# Mutating a minibinder against a bacterial DUF3788 protein

The target was a bacterial DUF3788 domain-containing protein.

Target sequence: MEIRLLSEENVYPTNEVLEIILGESYVVFNEFIEIITNKNIGLGVEWRYYKDGKSWLCKVSLKKKTFFWLSVWDGYFKIGFYFAEKNSSEIENLDIANTIKEDFKVSKKIGKLIPLAISMNRKEQITDVLKIIEYKKNLK

Starting binder: QKIIFKSLEEARKALDKGSIETLIALMKYFNKNFDEDDEELLSLYEEFLHRLSVSPYYQKVYEQLIDIL

Here is the predicted structure of the unmutated complex.
């Protein structure tokens, strides 16, 4: 069973805490956050402790639009997008790794939305996530 | 006693309560009022679904509402 970390409300996810938890993946996390918060993309990053799941979760958004959620695991971080069914078929046409597309094809709806999850531990994965961000940014 | 939300603001305030009855009511609210062109509703819905997915109540809520979704 994989264990989501950052479970203590009084342990804020500082860079020091994140470096310990993510280990070698911290450099990937730091580069990713720097890119998405840069003026060219301009996403906001908000960490909050949620008692119902007993963990710190990260919401990534711009204005009223949520783009994805980020959570921290032992040695990697996980990005979760949500798409309505009408916007799900175009994922197949994106120039991204086939493994992401295949995982999404078997992803089960939660309510009216379909989650797209990516477990991140390599810098090469950042480009694909940026393409998905751009796709979601251009949705109506 | 059944919980029924009449507005997005009521649903937003309920997100932090965490009881299983509240989570079931929220799922019903979002399902009934789903509008893929309403950006503010979708953002709150994503927050609800994500938090539900990491909640100890996820499987129970999902099973009770699977045929509605």
């Amino acid at each position: 069973m994989e264990i989501r970390l950052l479970s203590e409300e009084n342990v804020y996810p500082t860079n020091e805490v994140l470096e310990i938890i993510l280990g070698e993946s911290y450099v990937v996390f730091n580069e990713f956050i720097e890119i998405i918060t840069n003026k060219n993309i301009g996403l906001g990053v908000e960490w909050r402790y949620y008692k119902d799941g007993k963990s710190w979760l990260c919401k990534v958004s711009l204005k009223k639009k949520t783009f994805f959620w980020l959570s921290v695991w032992d040695g990697y971080f996980k990005i979760g997008f949500y798409f309505a069914e009408k916007n799900s078929s175009e994922i197949e046409n994106l120039d991204i790794a086939n493994t992401i597309k295949e995982d999404f094809k078997v992803s089960k709806k939660i309510g009216k939305l379909i989650p797209l999850a990516i477990s991140m531990n390599r810098k090469e994965q950042i480009t694909d996530v940026l393409k998905i961000i751009e796709y979601k940014k251009n949705l109506k | 006693q059944k919980i029924i939300f009449k507005s997005l603001e009521e649903a937003r305030k309920a997100l932090d309560k965490g009881s299983i009855e509240t989570l079931i009511a929220l799922m019903k609210y979002f399902n009934k009022n789903f509008d893929e062109d309403d950006e503010e509703l979708l953002s709150l819905y994503e927050e609800f679904l994500h938090r539900l997915s990491v909640s100890p109540y996820y499987q129970k809520v999902y099973e009770q509402l699977i045929d509605i979704l």

All structures and effects on binding were computed by a model, not measured.

## Round 1: D16G/H50F

In the starting binder, Asp16 formed a salt bridge with target Arg48, while His50 lay against target Trp69 and hydrogen-bonded to Tyr82. The pair was predicted to boost binding and became the baseline. Phe50 contacted both aromatics and target Leu57, bonding to Tyr82 through its backbone. This hydrophobic patch plausibly suited a nonpolar ring, though Gly16 may have contributed.

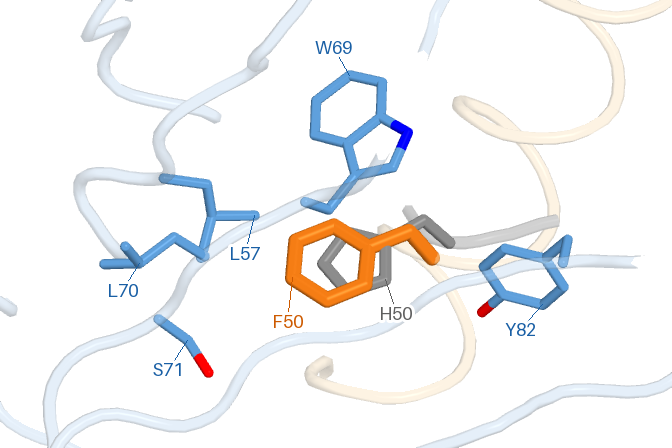
H50F beside target Leu57, Trp69 and Tyr82, with the old side chain gray, the new orange and target residues blue. In every panel, a dashed line is a polar contact in that particular model; the text goes by what most predictions agree on, which may be fewer bonds.

## Round 2: S55F/L69N

Binder Ser55 hydrogen-bonded to the target's Asp52 backbone, and Leu69 touched target Gly111. The ranking hardly moved, so the baseline stayed. Phe55 covered target Tyr50, Asp52, Gly53 and Leu57, and Asn69 bonded to Gly111's backbone, without evident net benefit.

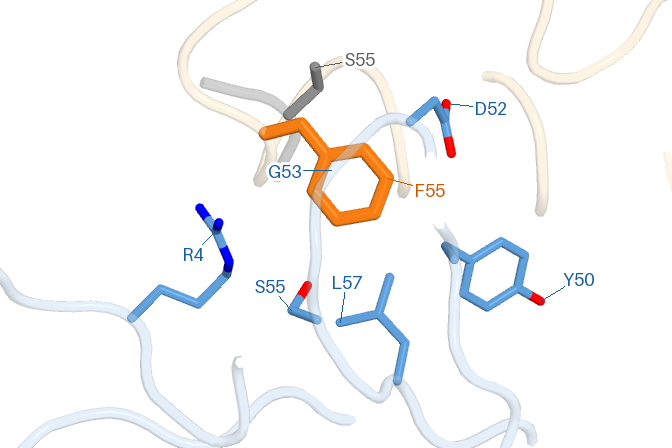
S55F near target Tyr50, Asp52, Gly53 and Leu57.

## Round 3: S55F/Y57Q

Binder Ser55 held the target's Asp52 backbone, while Tyr57 only grazed target Lys54. This combination ranked higher and was kept. Phe55 again covered the target's Tyr50 patch, and Gln57 now bonded to the Asp52 backbone. Glutamine may thus have replaced the bond lost with serine, which round 2 had left unreplaced.

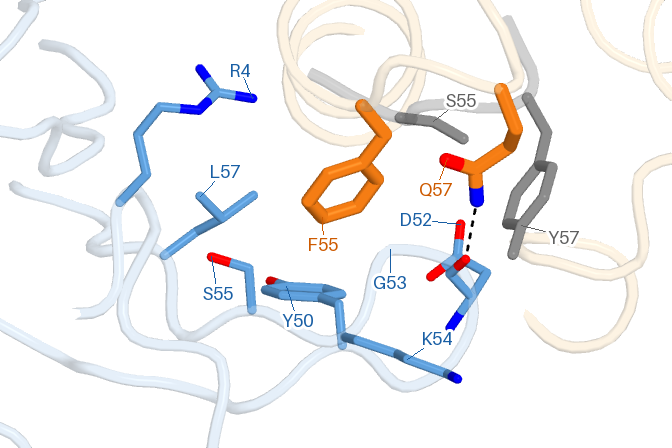
S55F/Y57Q near target Tyr50, Asp52, Lys54 and Leu57.

## Round 4: N31Q/D37Q

Binder Asn31 rested on target Gly111 and Lys112, and Asp37 brushed target Lys140. Predicted binding was about the same, and neither mutation was retained. Gln31 kept Lys112, and Gln37 bonded to the Lys140 backbone, perhaps too exposed a site to matter.

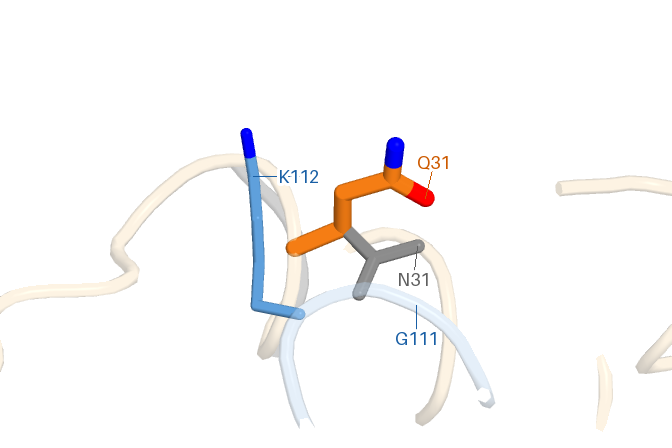
N31Q beside target Gly111 and Lys112.

## Round 5: E46R/Y62F

Glu46, on binder helix 3, hydrogen-bonded to target Trp69, touched Tyr82 and paired with Lys136. Binder Tyr62 leaned on target Ile110. The mutations were expected to hurt badly. Phe62 kept its contact, but Arg46 lost Trp69 and put a positive charge beside Lys136, making the charge reversal the likelier cause.

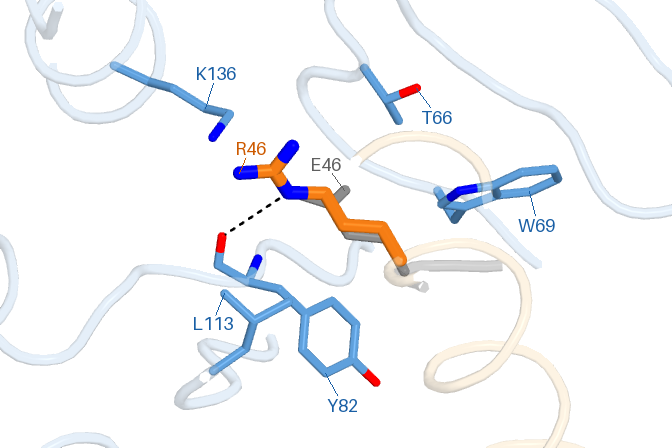
E46R near target Trp69, Tyr82 and Lys136.

## Round 6: N31D/F34Q/Y45Q/F50I

Binder Asn31, Phe34 and Tyr45 lined the target's Gly111–Leu113 loop, and Phe50 sat on the strands around target Trp69. The variant ranked far lower. Asp31 nearly left the loop, Gln34 lost Leu113, Gln45 shifted its hydrogen bond, and Ile50 missed target Leu70 and Ser71. Removing three rings probably thinned the packing too much.

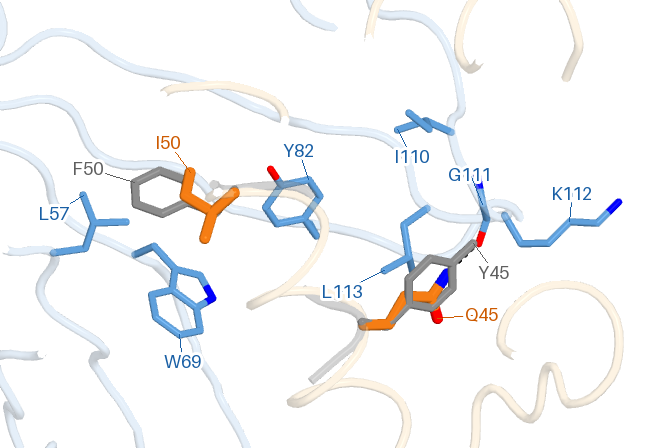
F50I/Y45Q with target Trp69, Tyr82 and Ile110–Leu113.

## Round 7: E39Y/Y45I

Binder Glu39 lay along target Lys64 and Lys65, while Tyr45 touched target Leu113 and bonded to the Lys112 backbone. The model saw little difference, leaving the baseline in place. Tyr39 kept both lysines and bonded to the target's Lys140 backbone, possibly compensating for Ile45, which held only Leu113.

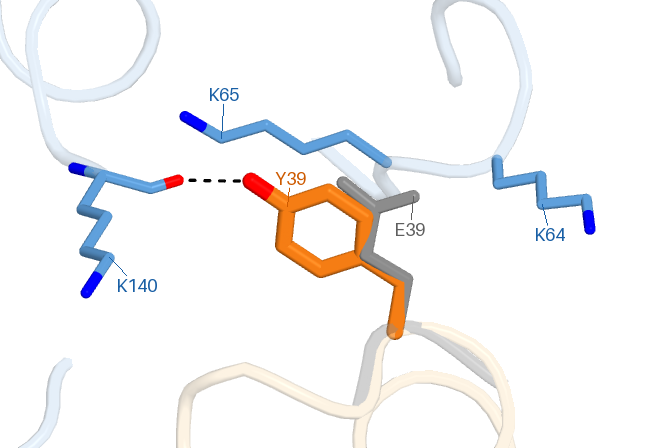
E39Y near target Lys64, Lys65 and Lys140.

## Round 8: E36D/S43Y/R51Q/Q57N

Binder Glu36 and Arg51 formed salt bridges with target Lys86 and Asp52, respectively, and Ser43 and Gln57 hydrogen-bonded to target Thr66 and Asp52. Binding was predicted to diminish sharply. Asp36 preserved its bridge, but Tyr43 traded its bond for packing, and neither Gln51 nor Asn57 held Asp52. These polar losses likely added up.

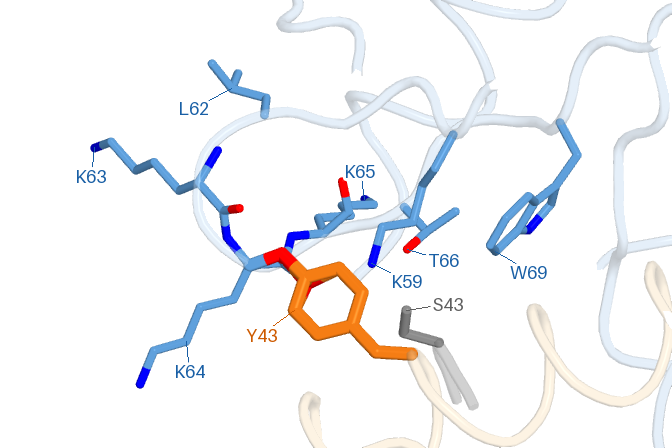
S43Y near target Lys64, Lys65 and Thr66.

## Round 9: E36K/Y45L/R51P/I66V

Binder Glu36 and Arg51 paired with target Lys86 and Asp52, Tyr45 held target Lys112, and Ile66 touched target Lys108 and Ile110. By the model, the mutant was much less likely to bind. Val66 kept its partners, but both original bridges vanished and Leu45 lost Lys112. Proline may also have strained helix 3.

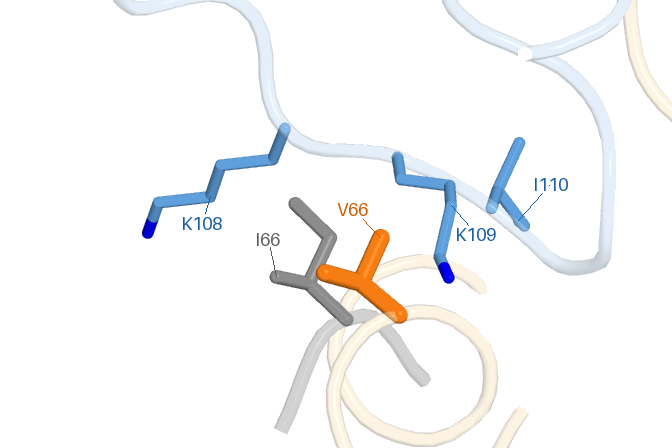
I66V beside target Lys108, Lys109 and Ile110.

## Round 10: S43H/E46I/R51K/Y62F

Binder Ser43, Arg51 and Tyr62 engaged target Thr66, Asp52 and Ile110, respectively, while Glu46 linked target Trp69 and Lys136. This set fell far down the ranking. His43, Lys51 and Phe62 preserved their interactions, whereas Ile46 touched only target Tyr82, pointing to the missing carboxylate as the probable cause.

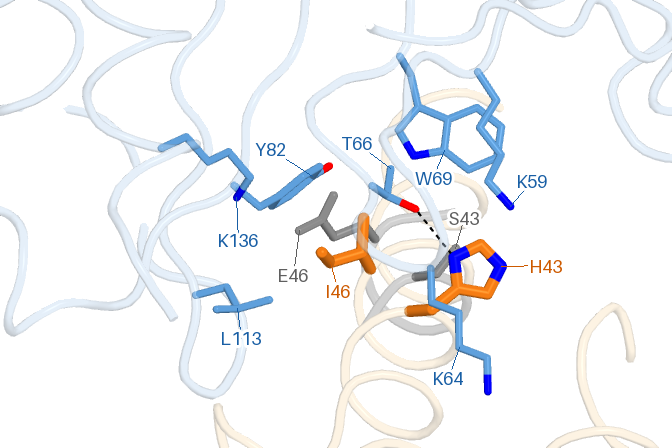
E46I/S43H with target Thr66, Trp69, Tyr82 and Lys136.

## Round 11: S43R/R51E/V54R/Y62I

Binder Val54 nestled against target Leu57 and Trp73, and Ser43, Arg51 and Tyr62 met target Thr66, Asp52 and Ile110. The changes were expected to hurt severely. The model could not place the binder reliably, so contacts offered no explanation, though an acid facing Asp52 could have been repelled.

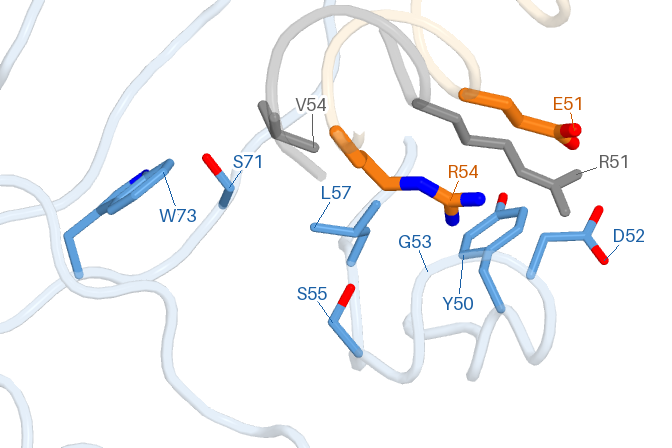
V54R/R51E with target Asp52, Leu57 and Trp73.

## Round 12: A25G/M27F/E39Y/L69N

Binder Met27 touched target Ile110, and Glu39 lay along target Lys64 and Lys65. Binder Ala25 and, by now, Leu69 had no stable partner. Together the mutations were expected to help, and they entered the baseline. Phe27 spanned target Ile110 and Gly111, Asn69 bonded to Gly111's backbone, Tyr39 kept both lysines, and Gly25 stayed clear. A closer fit around that loop was plausible, but no mutation was isolated.

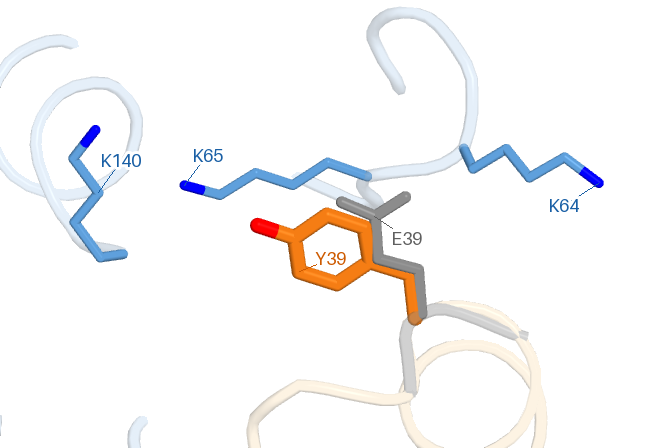
E39Y beside target Lys64, Lys65 and Lys140.

## Round 13: K2E/I20E

Neither Lys2 nor Ile20 of the binder made lasting contact with the target. The variant ranked about level with the baseline and was not adopted. Both glutamates also stayed off the interface, which likely explained the indifference.

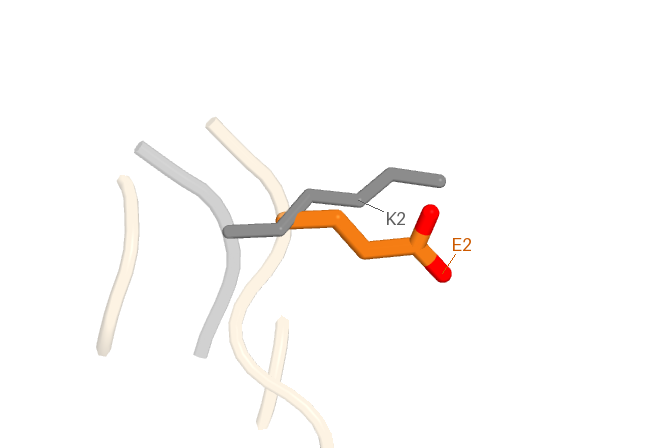
K2E, with no target residue near enough to draw.

## Round 14: I20E/D37K

Binder Ile20 lay outside the interface, and Asp37 skimmed target Lys140. Predicted binding was essentially unchanged, and the baseline stood. Neither new residue found a steady partner, suggesting that charge mattered little here.

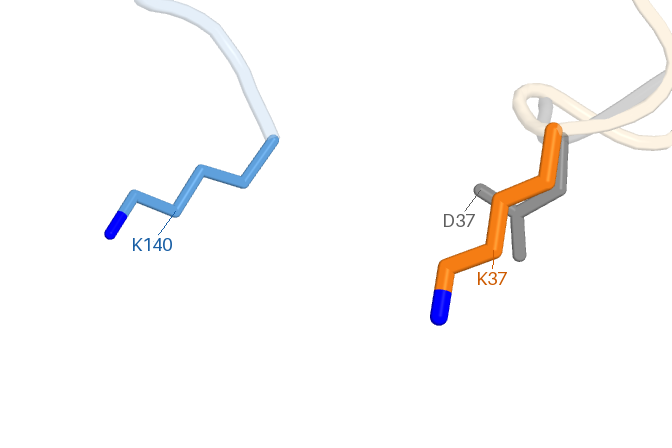
D37K with target Lys140.

## Round 15: E36Y/Y39D/L49Y/V54E

Binder Glu36 paired with target Lys86, and Tyr39 touched target Lys64 and Lys65. Binder Leu49 sat among target Tyr82, Ile110 and Leu113, and Val54 against target Leu57 and Trp73. The model predicted greatly diminished binding. Asp39 and Tyr49 kept their neighbours, but Tyr36 lost the bridge, and Glu54 abandoned its hydrophobic partners while pairing with target Arg4. That new bridge apparently could not repay the losses.

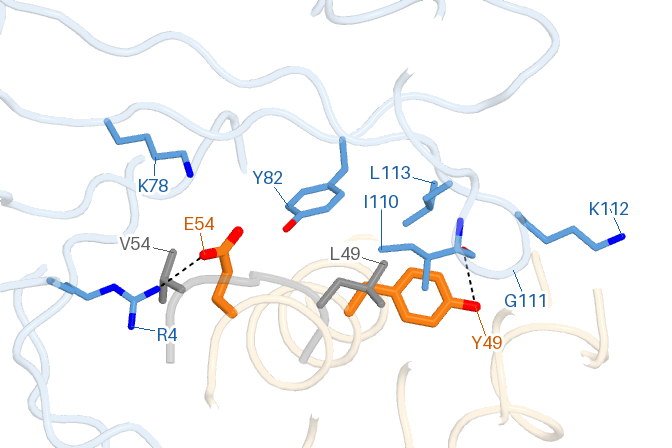
L49Y/V54E with target Arg4, Tyr82, Ile110 and Leu113.

## Round 16: L15K/E46Y/F50V/S53A

Binder Glu46 and Phe50 shared target Trp69 and Tyr82, binder Ser53 grazed that tyrosine, and Leu15 had no target partner. The design ranked lower. Tyr46 lost the bridge to target Lys136, and Val50 reached only Trp69. These changes probably mattered more than Lys15 and Ala53, which remained peripheral.

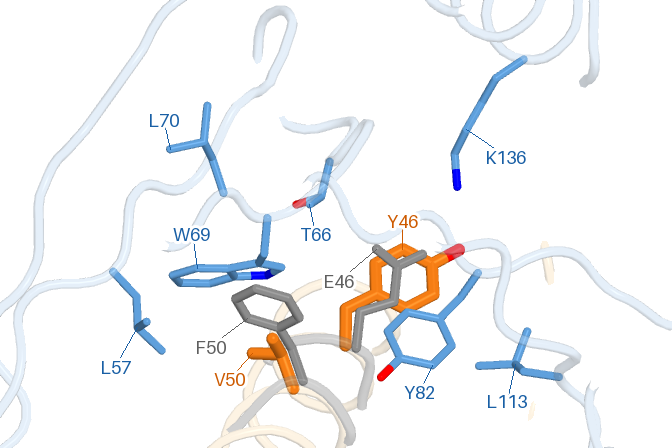
E46Y/F50V near target Trp69, Tyr82 and Lys136.

## Round 17: E46H/E47Y/F50L/F55H

Binder Glu46 and Glu47 paired with target Lys136 and Arg48, while Phe50 and Phe55 both met target Leu57. The model judged binding far less likely. No dependable arrangement emerged, so blaming the loss of both acids and both phenyl rings remained conjecture.

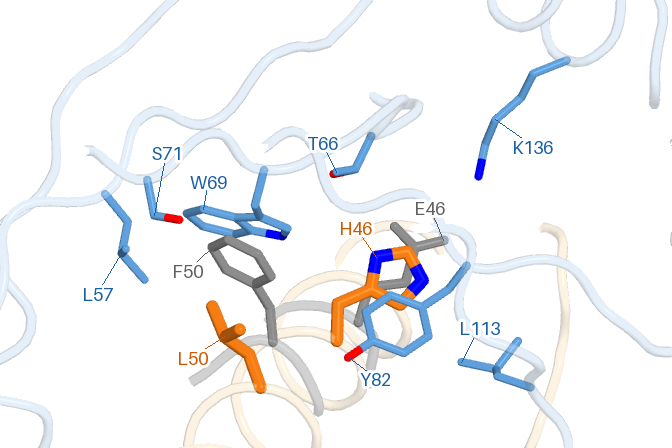
F50L/E46H with target Leu57, Trp69, Tyr82 and Lys136.

## Round 18: D37E/E46Q/F50L/S53N

Binder Asp37 and Ser53 lightly touched target Lys140 and Tyr82, Glu46 bridged to target Lys136, and Phe50 covered the target's Trp69 patch. These mutations were expected to hurt. Glu37 had no partner and Asn53 bonded to Tyr82. Gln46 held Lys136 by a hydrogen bond alone, and Leu50 lost target Leu57, Leu70 and Ser71, suggesting that even conservative replacements sacrificed useful charge and reach.

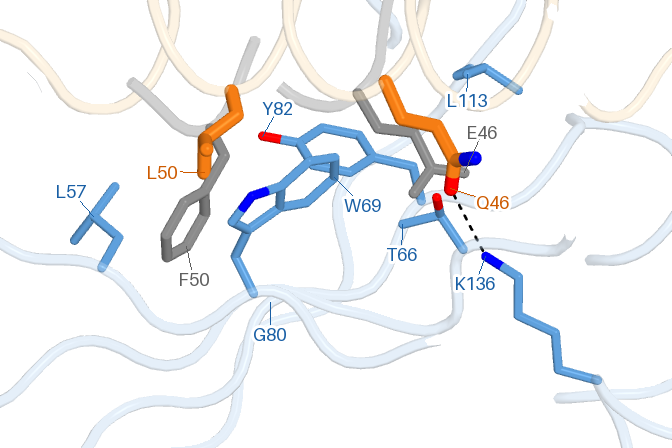
F50L/E46Q near target Leu57, Trp69, Tyr82 and Lys136.

## Round 19: Y39A/F50T/R51G/V54D

Binder Tyr39 touched target Lys64 and Lys65, Phe50 and Val54 shared target Leu57, and Arg51 held target Tyr50 and Asp52. The result ranked far below the baseline. Ala39 lost Lys65, Gly51 lost both partners, and Thr50 and Asp54 left Leu57. Salt bridges from Asp54 to target Arg4 and Lys78 seemed a poor exchange for that packing.

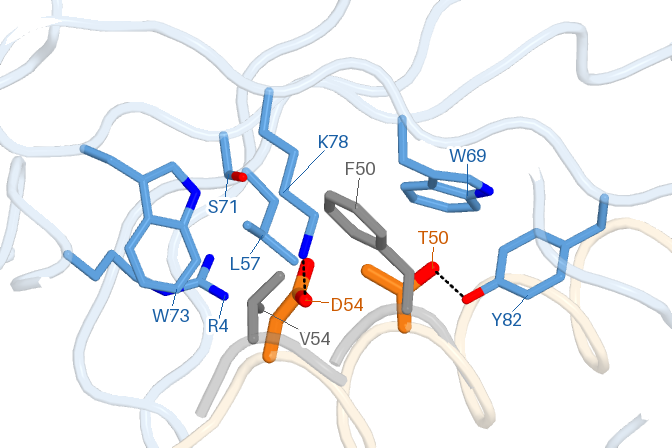
F50T/V54D with target Arg4, Trp69, Lys78 and Tyr82.

## The resulting design

The round 12 baseline was best overall, carrying D16G/A25G/M27F/E39Y/H50F/S55F/Y57Q/L69N and ranking far higher than the start.

Final sequence: QKIIFKSLEEARKALGKGSIETLIGLFKYFNKNFDEDDYELLSLYEEFLFRLSVFPQYQKVYEQLIDIN

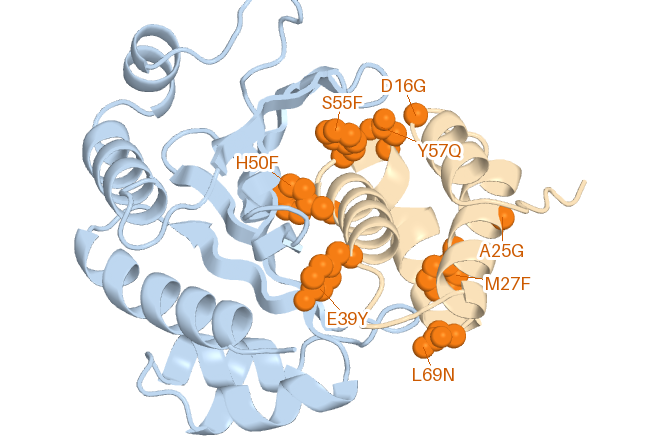
The final complex, with the target pale blue, the binder pale orange and mutated side chains as orange spheres.

## What the target wanted

The predictions favored a hydrophobic centre on binder helix 3: Phe50 over target Leu57, Trp69 and Tyr82, flanked by the binder's aliphatic Leu49 and Val54. Around it they favored matched polar groups, with binder Glu46 facing target Lys136, Arg51 facing target Asp52, Glu36 and Glu47 facing target Lys86 and Arg48, and a small Ser43 bonding to target Thr66.

At the edges, gains came with an aromatic ring accompanied by an amide that bonded to the target's backbone: binder Phe55 and Gln57 at target Asp52, and binder Phe27 and Asn69 at target Gly111. Binder positions 2, 20 and 37 appeared tolerant.

Because mutations always came in groups, these preferences were inferences. The predictions consistently disfavored designs that removed the binder's acid at 46, shrank Phe50, replaced Arg51, enlarged Ser43 or put a charge at 54, even when new salt bridges formed.